Client: The target is a YolD-like family protein from Geomicrobium. Where does my antibody Fv sit on it?

Target sequence: MIKRDWSTIVNTINISQGLNNLVSITYYNEGKQTAIGKITNIDNSDQKLTLKHKHDFWVLQFQNIIDASVIAS

Starting design: VH: EVQLVESGGGLVQPGGSLRLSCAASGFTFSDYYMHWVRQAPGKGLEWVASIDPDDGSTSYADSVKGRFTISADTSKNTAYLQMNSLRAEDTAVYYCARNEDYDERFGVKDKHGAMGYWGQGTLVTVSS VL: DIQMTQSPSSLSASVGDRVTITCRASQSIYFTLAWYQQKPGKAPKLLIYSASTLQSGVPSRFSGSRSGTDFTLTISSLQPEDFATYYCQQYASNPLTFGQGTKVEIK

Predicted structure:
Amino acid sequence: MIKRDWSTIVNTINISQGLNNLVSITYYNEGKQTAIGKITNIDNSDQKLTLKHKHDFWVLQFQNIIDASVIAS
Amino acid sequence: EVQLVESGGGLVQPGGSLRLSCAASGFTFSDYYMHWVRQAPGKGLEWVASIDPDDGSTSYADSVKGRFTISADTSKNTAYLQMNSLRAEDTAVYYCARNEDYDERFGVKDKHGAMGYWGQGTLVTVSS
Amino acid sequence: DIQMTQSPSSLSASVGDRVTITCRASQSIYFTLAWYQQKPGKAPKLLIYSASTLQSGVPSRFSGSRSGTDFTLTISSLQPEDFATYYCQQYASNPLTFGQGTKVEIK
Repeated sequence: MIKRDWSTIVNTINISQGLNNLVSITYYNEGKQTAIGKITNIDNSDQKLTLKHKHDFWVLQFQNIIDASVIAS
Repeated sequence: EVQLVESGGGLVQPGGSLRLSCAASGFTFSDYYMHWVRQAPGKGLEWVASIDPDDGSTSYADSVKGRFTISADTSKNTAYLQMNSLRAEDTAVYYCARNEDYDERFGVKDKHGAMGYWGQGTLVTVSS
Repeated sequence: DIQMTQSPSSLSASVGDRVTITCRASQSIYFTLAWYQQKPGKAPKLLIYSASTLQSGVPSRFSGSRSGTDFTLTISSLQPEDFATYYCQQYASNPLTFGQGTKVEIK
């Protein structure tokens, strides 16, 4: 059983927006996946965020996020 | 059927101690985070402590830190709250609660989730 | 600490009324919000988790919504069994905190 801590996820998202840092987000999409990028948009109506890194982007539903961490600069 | 039954409440003098128990049944005890939540007479709900019975990790409200200890015995499917140095403001009905069912798509267990199941509560009165 | 400010503290309503209760978080908690119903002498009962997901067995007249840090519990057509106190609760971070409650009474 994977342990998910919403307090860590929410805190990471809040801090990374303030600092505009890279984050590592682990999420479910036909299995466990990981994406690294900056959070460029948070859509509260659709409960999703956009993560961008270079030419790549991910649109992630909040409910599918398993873990998040700030990447040290 | 999920059931949680609290026991161990009673009348105690300030500075005294009590141990509350929460007997759990109808689910795999180690799969769910357990909480104690209290409610003073005529007042709202206040979170007290949480435990993961799987690894023994705990967390506490500042108002009880250093005085209360949450624990779990997985062989007995029971959570405990050891309350020491009791004060009048600790007077409340104490509920144990379990997180709601986890999302089986992924086998993910939420540490801080909504509290889907509650016991009936046990009254602790701290009075001189 | 995240404070949950619930409004109103009490309301009076008739059977069949639409009832709306709001809860504001002092900072962003995204969807990590639950609603509970509590009747006198009873334990709280979970109604809604993840801001808008109905708990199993909860009537469809209950719904939850979110706009930023403002959360709303709506009862579309109030029934006699819905007269109770309602609490919101955030589970984004420690300490876990509840709103002060909203008492829904018969008019």

Consultant: It covers two patches. Heavy CDR-H3 pairs backbone to backbone with the target's N-terminal strand at Ile2 and Arg4, amid salt bridges to target Lys3, Arg4 and Asp5. The light chain covers a hydrophobic patch including target Trp6, Val10 and Phe62. Numbering is sequential along each chain. All structures, and all verdicts on binding, are computed rather than measured.

Client: Summarise the predicted binding consequence of heavy G107S.

Consultant: Enhanced binding. This CDR-H3 position keeps its backbone hydrogen bond with target Ile2, and the new side chain rests against target Met1. That small addition may explain the gain, although light Arg66 stops packing against target Asn44. The mutant becomes the working design.

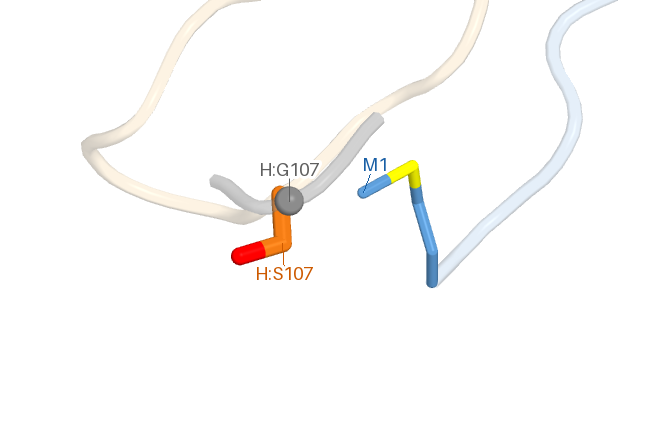
Heavy G107S beside target Met1, with the old side chain gray, the new one orange and target residues blue. These views use one predicted model apiece and draw its polar contacts as dashes; the description keeps to bonds found in a majority of the models.

Client: Are heavy V108E and H112G together predicted to weaken binding?

Consultant: Yes, greatly. In CDR-H3, heavy Val108 lies against target Arg4 and heavy His112 hydrogen-bonds to target Asp5. The mutant cannot be placed reliably, so its contacts are unknown and neither mutation can be singled out.

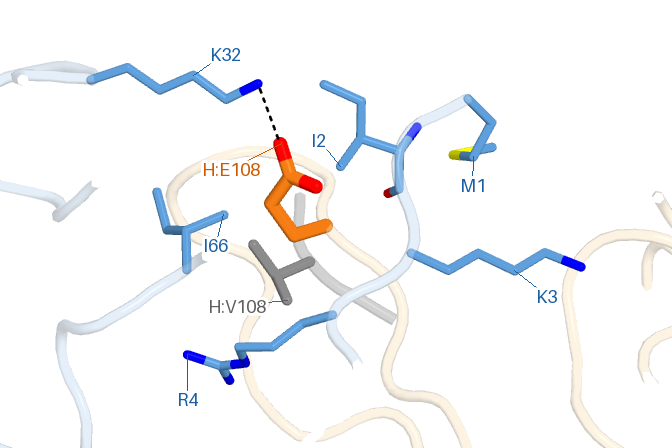
Heavy V108E with target Met1 through Arg4, Lys32 and Ile66.

Client: Relative to the working design, is the light I29M and A51K mutant a tighter or a looser binder?

Consultant: Much looser, as modelled. In CDR-L1, methionine loses isoleucine's faint contact with target Val10, while the CDR-L2 lysine presses on target Gln47, which alanine only grazes. Hydrogen bonds from light Ser52 to target Gln47 and light Arg66 to target Asn44 disappear, suggesting that the added packing disturbs a polar edge.

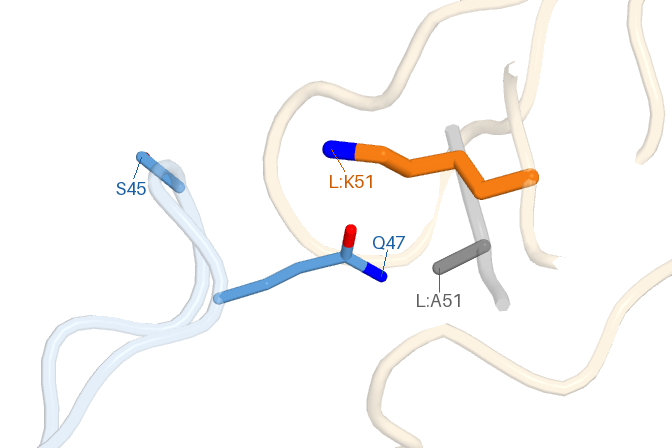
Light A51K with target Ser45 and Gln47.

Client: Should light P95S be considered a downgrade?

Consultant: No, a predicted upgrade, and it joins the working design. Neither residue at this CDR-L3 position makes lasting contact with the target, so the effect is probably indirect, perhaps through a freer loop. Light Thr32 gains contact with target Phe62, and light Ser50 packs against and hydrogen-bonds to target Gln63, while light Ala92 loses its backbone bond with target Ser7.

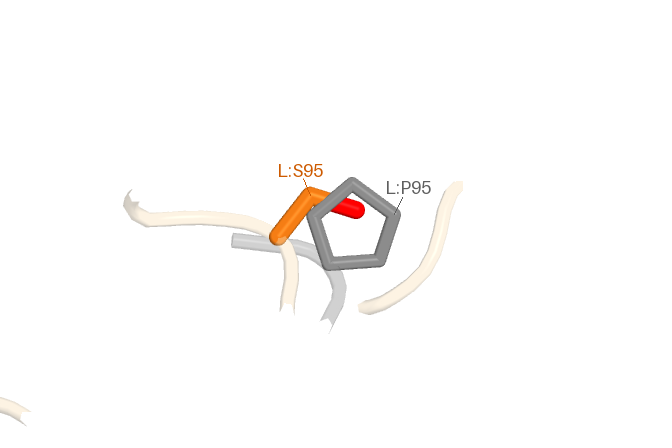
Light P95S, with no target residue near enough to draw.

Client: Is heavy D55E with D110Q expected to increase affinity?

Consultant: No; a large decrease is expected. In CDR-H2, glutamate preserves the salt bridge to target Lys3. In CDR-H3, glutamine trades the salt bridge to target Arg4 for hydrogen bonds and packing with Arg4 and Trp6. Heavy Lys109 also comes near the like charge of target Lys3. Poorer charge pairing is a plausible cause.

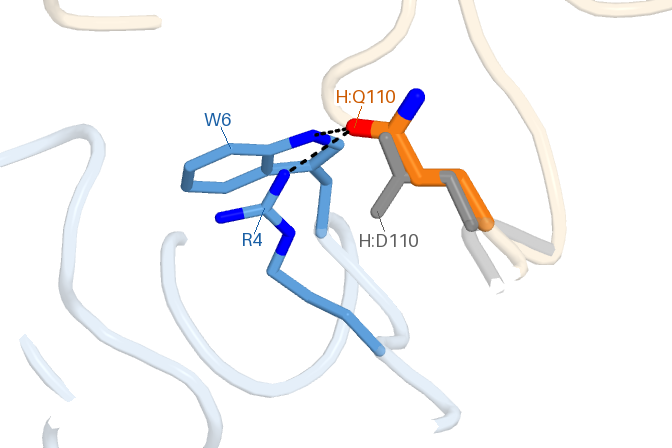
Heavy D110Q with target Arg4 and Trp6.

Client: Say whether heavy D54W with D55Y raises binding.

Consultant: It doesn't; predicted binding falls sharply. Both CDR-H2 aspartates form salt bridges with target Lys3, which bulky, neutral rings cannot reproduce. That may be why no dependable arrangement emerges.

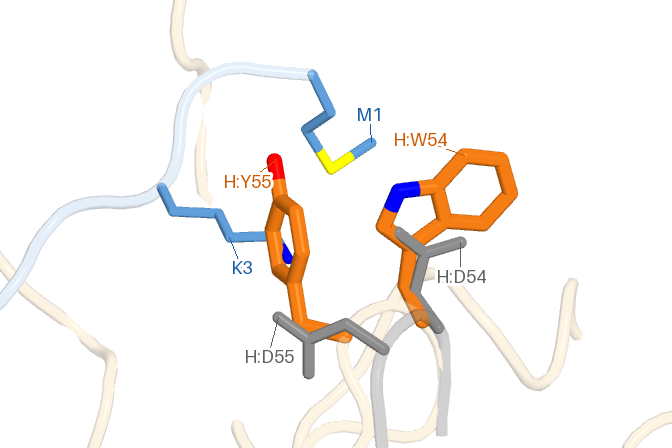
Heavy D54W and D55Y laid onto the working design's pose, with target Met1 and Lys3.

Client: What is the predicted consequence of light F31W with T32F?

Consultant: Greatly reduced binding. In CDR-L1, tryptophan keeps target Gln47 and Phe62 but loses Asn44, while the new phenylalanine keeps target Trp6 and swaps Phe62 for Val10. Hydrogen bonds from light Ser28 to target Asn14 and light Ser50 to target Gln63 vanish. The larger rings may shift how the light chain sits.

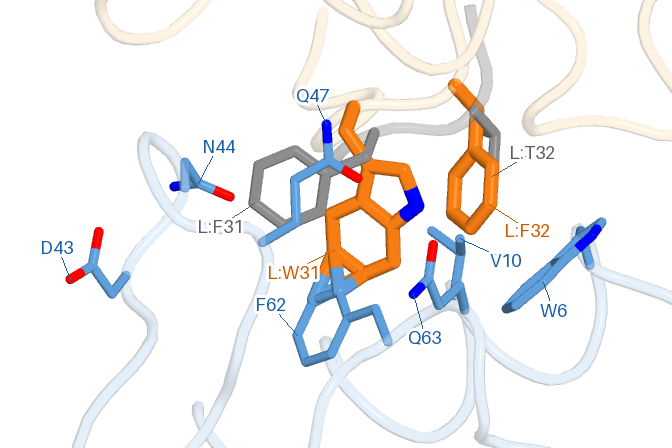
Light F31W and T32F with target residues including Trp6, Val10, Gln47 and Phe62.

Client: Does light T32I weaken binding?

Consultant: Yes, it is predicted to. Threonine touches target Trp6 and Phe62, whereas isoleucine reaches only Trp6. Light Ser28 again loses its bond to target Asn14, and light Ser50 its packing against target Gln63. A small side chain seems to fit better here, despite the hydrophobic neighbours.

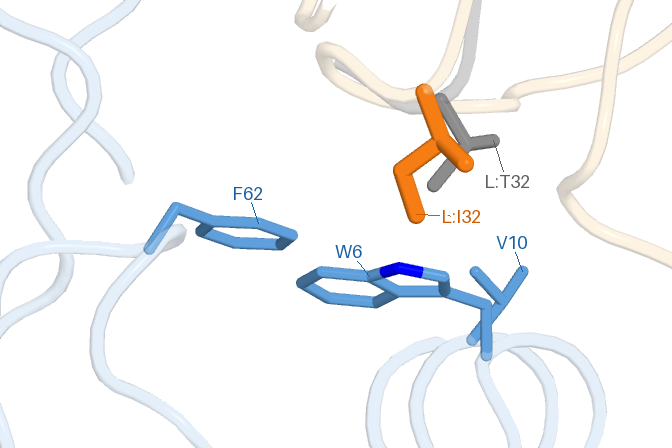
Light T32I with target Trp6, Val10 and Phe62.

Client: Is the heavy S107P and V108F mutant tighter or looser than the working design?

Consultant: Far looser in the prediction, with no trustworthy placement. Heavy Ser107 shares a backbone hydrogen bond with target Ile2, and heavy Val108 touches target Arg4. Proline restricts the backbone and lacks an amide hydrogen, while phenylalanine adds bulk, so either could upset the strand pairing.

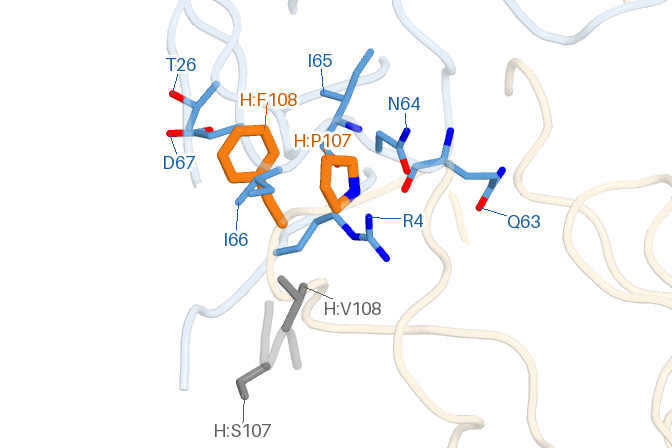
Heavy S107P and V108F laid onto the working design's pose, with target residues including Arg4, Asn64 and Ile66.

Client: Would heavy R105P count as a downgrade?

Consultant: Yes, a large predicted downgrade. This CDR-H3 arginine lies against target Tyr28 and hydrogen-bonds to target Asn64. The mutant's position is uncertain, but proline has neither that reach nor those hydrogen-bond donors, and it may also bend the loop.

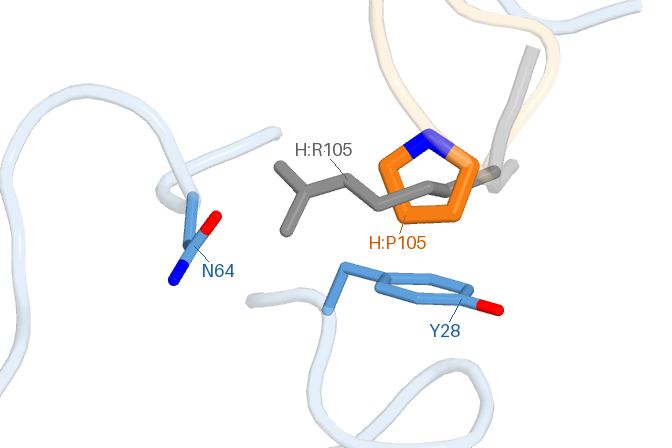
Heavy R105P with target Tyr28 and Asn64.

Client: Should we expect higher affinity from heavy D54P with K109R?

Consultant: No; a decrease is expected. Arginine in CDR-H3 retains lysine's contact with target Met1 and its backbone bonds with Ile2 and Arg4. Proline in CDR-H2 gives up a salt bridge to target Lys3, making it the likelier cause, though neither mutation is tested alone.

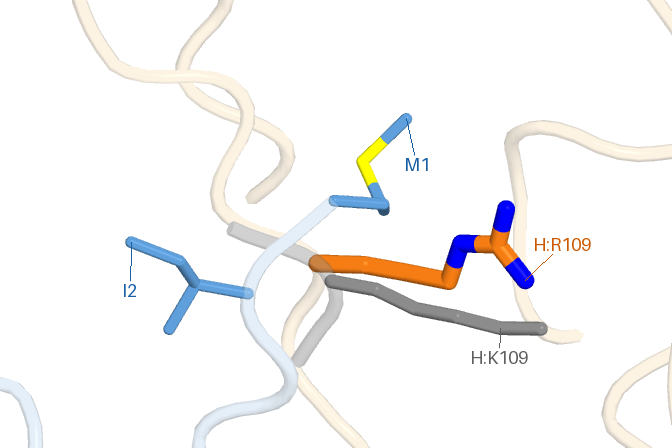
Heavy K109R with target Met1 and Ile2.

Client: Say whether heavy S107G with D110F raises binding.

Consultant: It doesn't; computed binding drops steeply, and the complex is unresolved. In the working design, heavy Ser107 bonds to target Ile2 through its backbone, as glycine does in the starting design. Suspicion therefore falls on removing the charge that pairs heavy Asp110 with target Arg4.

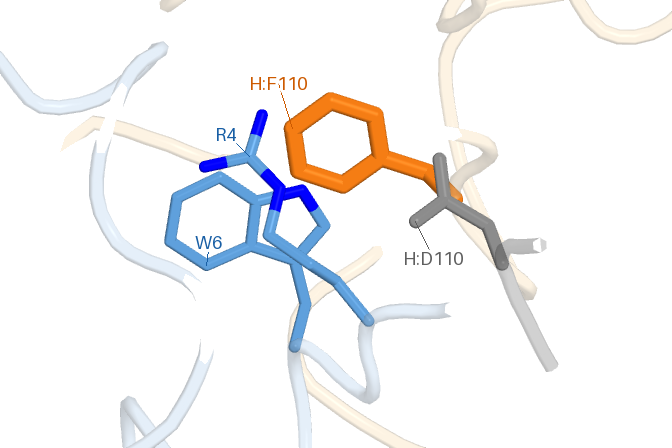
Heavy D110F with target Arg4 and Trp6.

Client: Summarise the predicted effect of heavy D55F.

Consultant: Much reduced binding, with no reliable pose. Phenylalanine cannot replace the aspartate's salt bridge to target Lys3. As a lone mutation, it is more direct evidence that an acid suits this CDR-H2 position better than a ring.

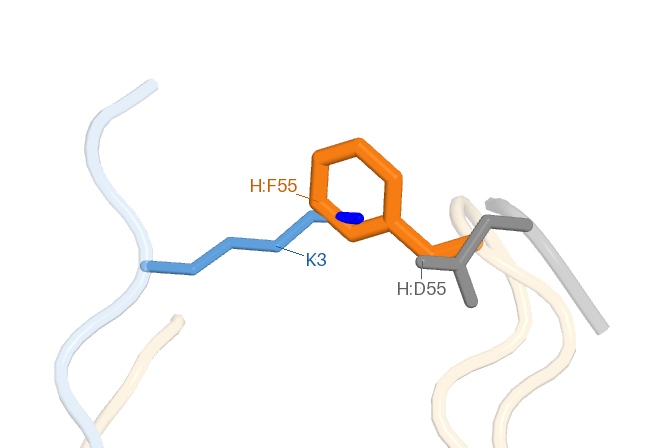
Heavy D55F laid onto the working design's pose, with target Lys3.

Client: Does heavy D110L weaken binding?

Consultant: Yes, severely, according to the prediction. Leucine is close to aspartate in size but cannot form its salt bridge with target Arg4, and the mutant finds no convincing placement. With the glutamine and phenylalanine mutants, this suggests that the charge matters.

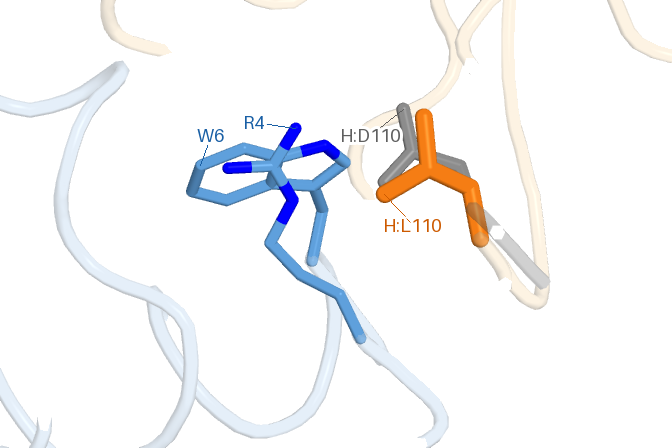
Heavy D110L with target Arg4 and Trp6.

Client: Does heavy D52S with light S50D make a tighter or a looser binder?

Consultant: A far looser one is predicted. Heavy Asp52 in CDR-H2 pairs with target Lys3, and light Ser50 in CDR-L2 hydrogen-bonds to target Gln47 and Gln63. One mutation removes a paired charge and the other adds a charge beside neutral partners. Without a dependable structure, their shares are unclear.

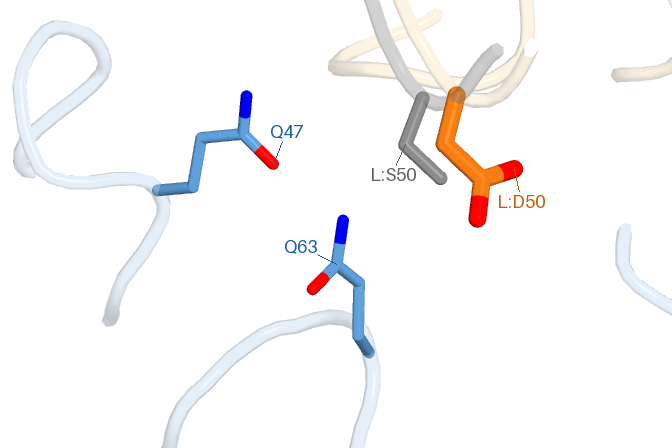
Light S50D with target Gln47 and Gln63.

Client: Should heavy F106W with K109Y be considered a downgrade?

Consultant: Yes, a major one, as computed. In CDR-H3, heavy Phe106 rests on target Tyr28, while heavy Lys109 touches target Met1 and pairs with the backbone of Ile2 and Arg4. Larger rings may crowd this stretch, but the mutant's geometry is too uncertain to tell.

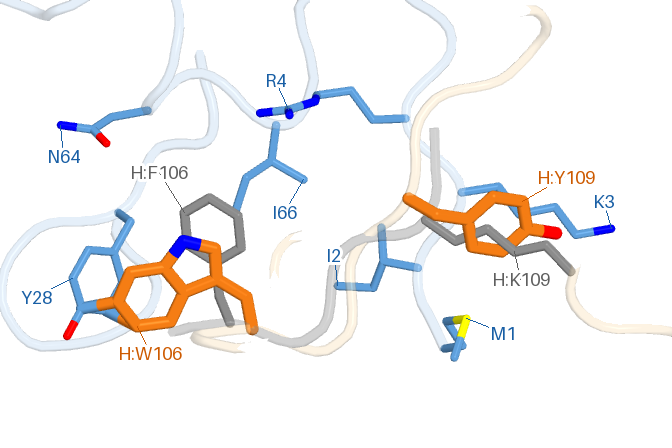
Heavy F106W and K109Y with target residues including Met1 through Arg4 and Tyr28.

Client: Is heavy Y102M with S107G expected to increase affinity?

Consultant: Yes, an increase is expected, and both CDR-H3 mutations are kept. Heavy Tyr102 has no persistent target contact, whereas methionine brushes target Trp6 and Gln63. Glycine preserves the backbone bond with target Ile2. Heavy Tyr33 gains packing and a hydrogen bond with target Lys3, while light Ser50 stops packing against target Gln63. The loop may settle more favorably, but neither mutation earns the credit alone.

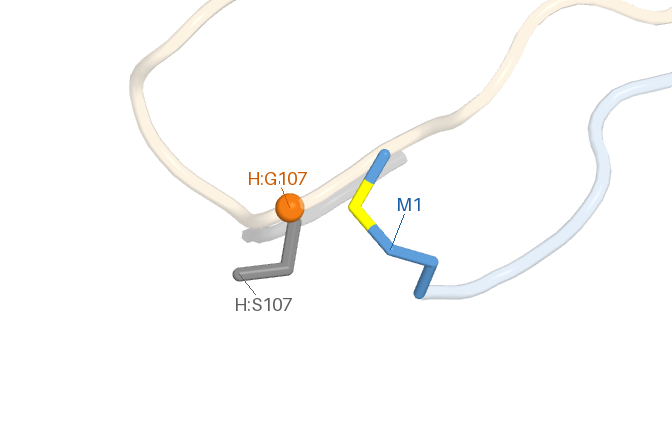
Heavy S107G with target Met1.

Client: Which design is best overall?

Consultant: That mutant, which is predicted to bind far better than the starting design. It carries heavy Y102M and light P95S, with heavy position 107 back to glycine, and its interface is modelled with confidence.

Final design: VH: EVQLVESGGGLVQPGGSLRLSCAASGFTFSDYYMHWVRQAPGKGLEWVASIDPDDGSTSYADSVKGRFTISADTSKNTAYLQMNSLRAEDTAVYYCARNEDMDERFGVKDKHGAMGYWGQGTLVTVSS VL: DIQMTQSPSSLSASVGDRVTITCRASQSIYFTLAWYQQKPGKAPKLLIYSASTLQSGVPSRFSGSRSGTDFTLTISSLQPEDFATYYCQQYASNSLTFGQGTKVEIK

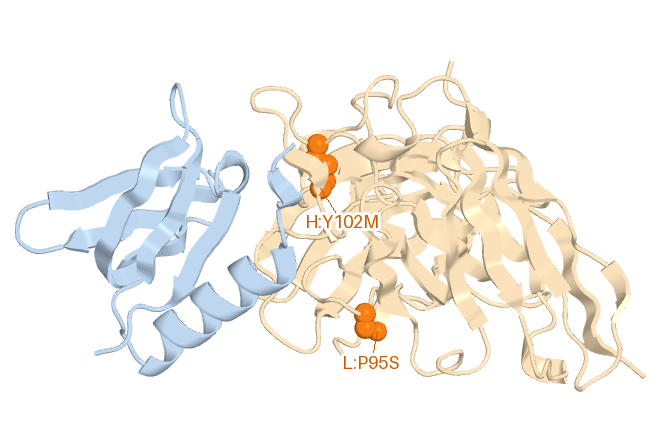
The final complex, with the target pale blue, the binder pale orange and side chains that differ from the start as orange spheres.

Client: What does this target want from a binder?

Consultant: The predictions favor matched charges around its N-terminal strand: heavy Asp52 and Asp55 for target Lys3, heavy Asp110 for Arg4, and heavy Lys111 for Asp5. They favor backbone pairing through heavy positions 107 to 111, with glycine or serine at 107, while heavy Arg105 and Phe106 cover target Tyr28.

On the other patch, they favor aromatic light Tyr30, Phe31 and Tyr91 over target Trp6, Val10 and Phe62, a small threonine at light 32, and serines at light 50 and 52 for the target's glutamines. They disfavor neutralising the heavy-chain acids, putting proline in the contacting stretch of CDR-H3, and enlarging residues that already fit, though much of that evidence comes from paired mutations. The changes that survive lie at positions with little direct contact, leaving the central interactions intact.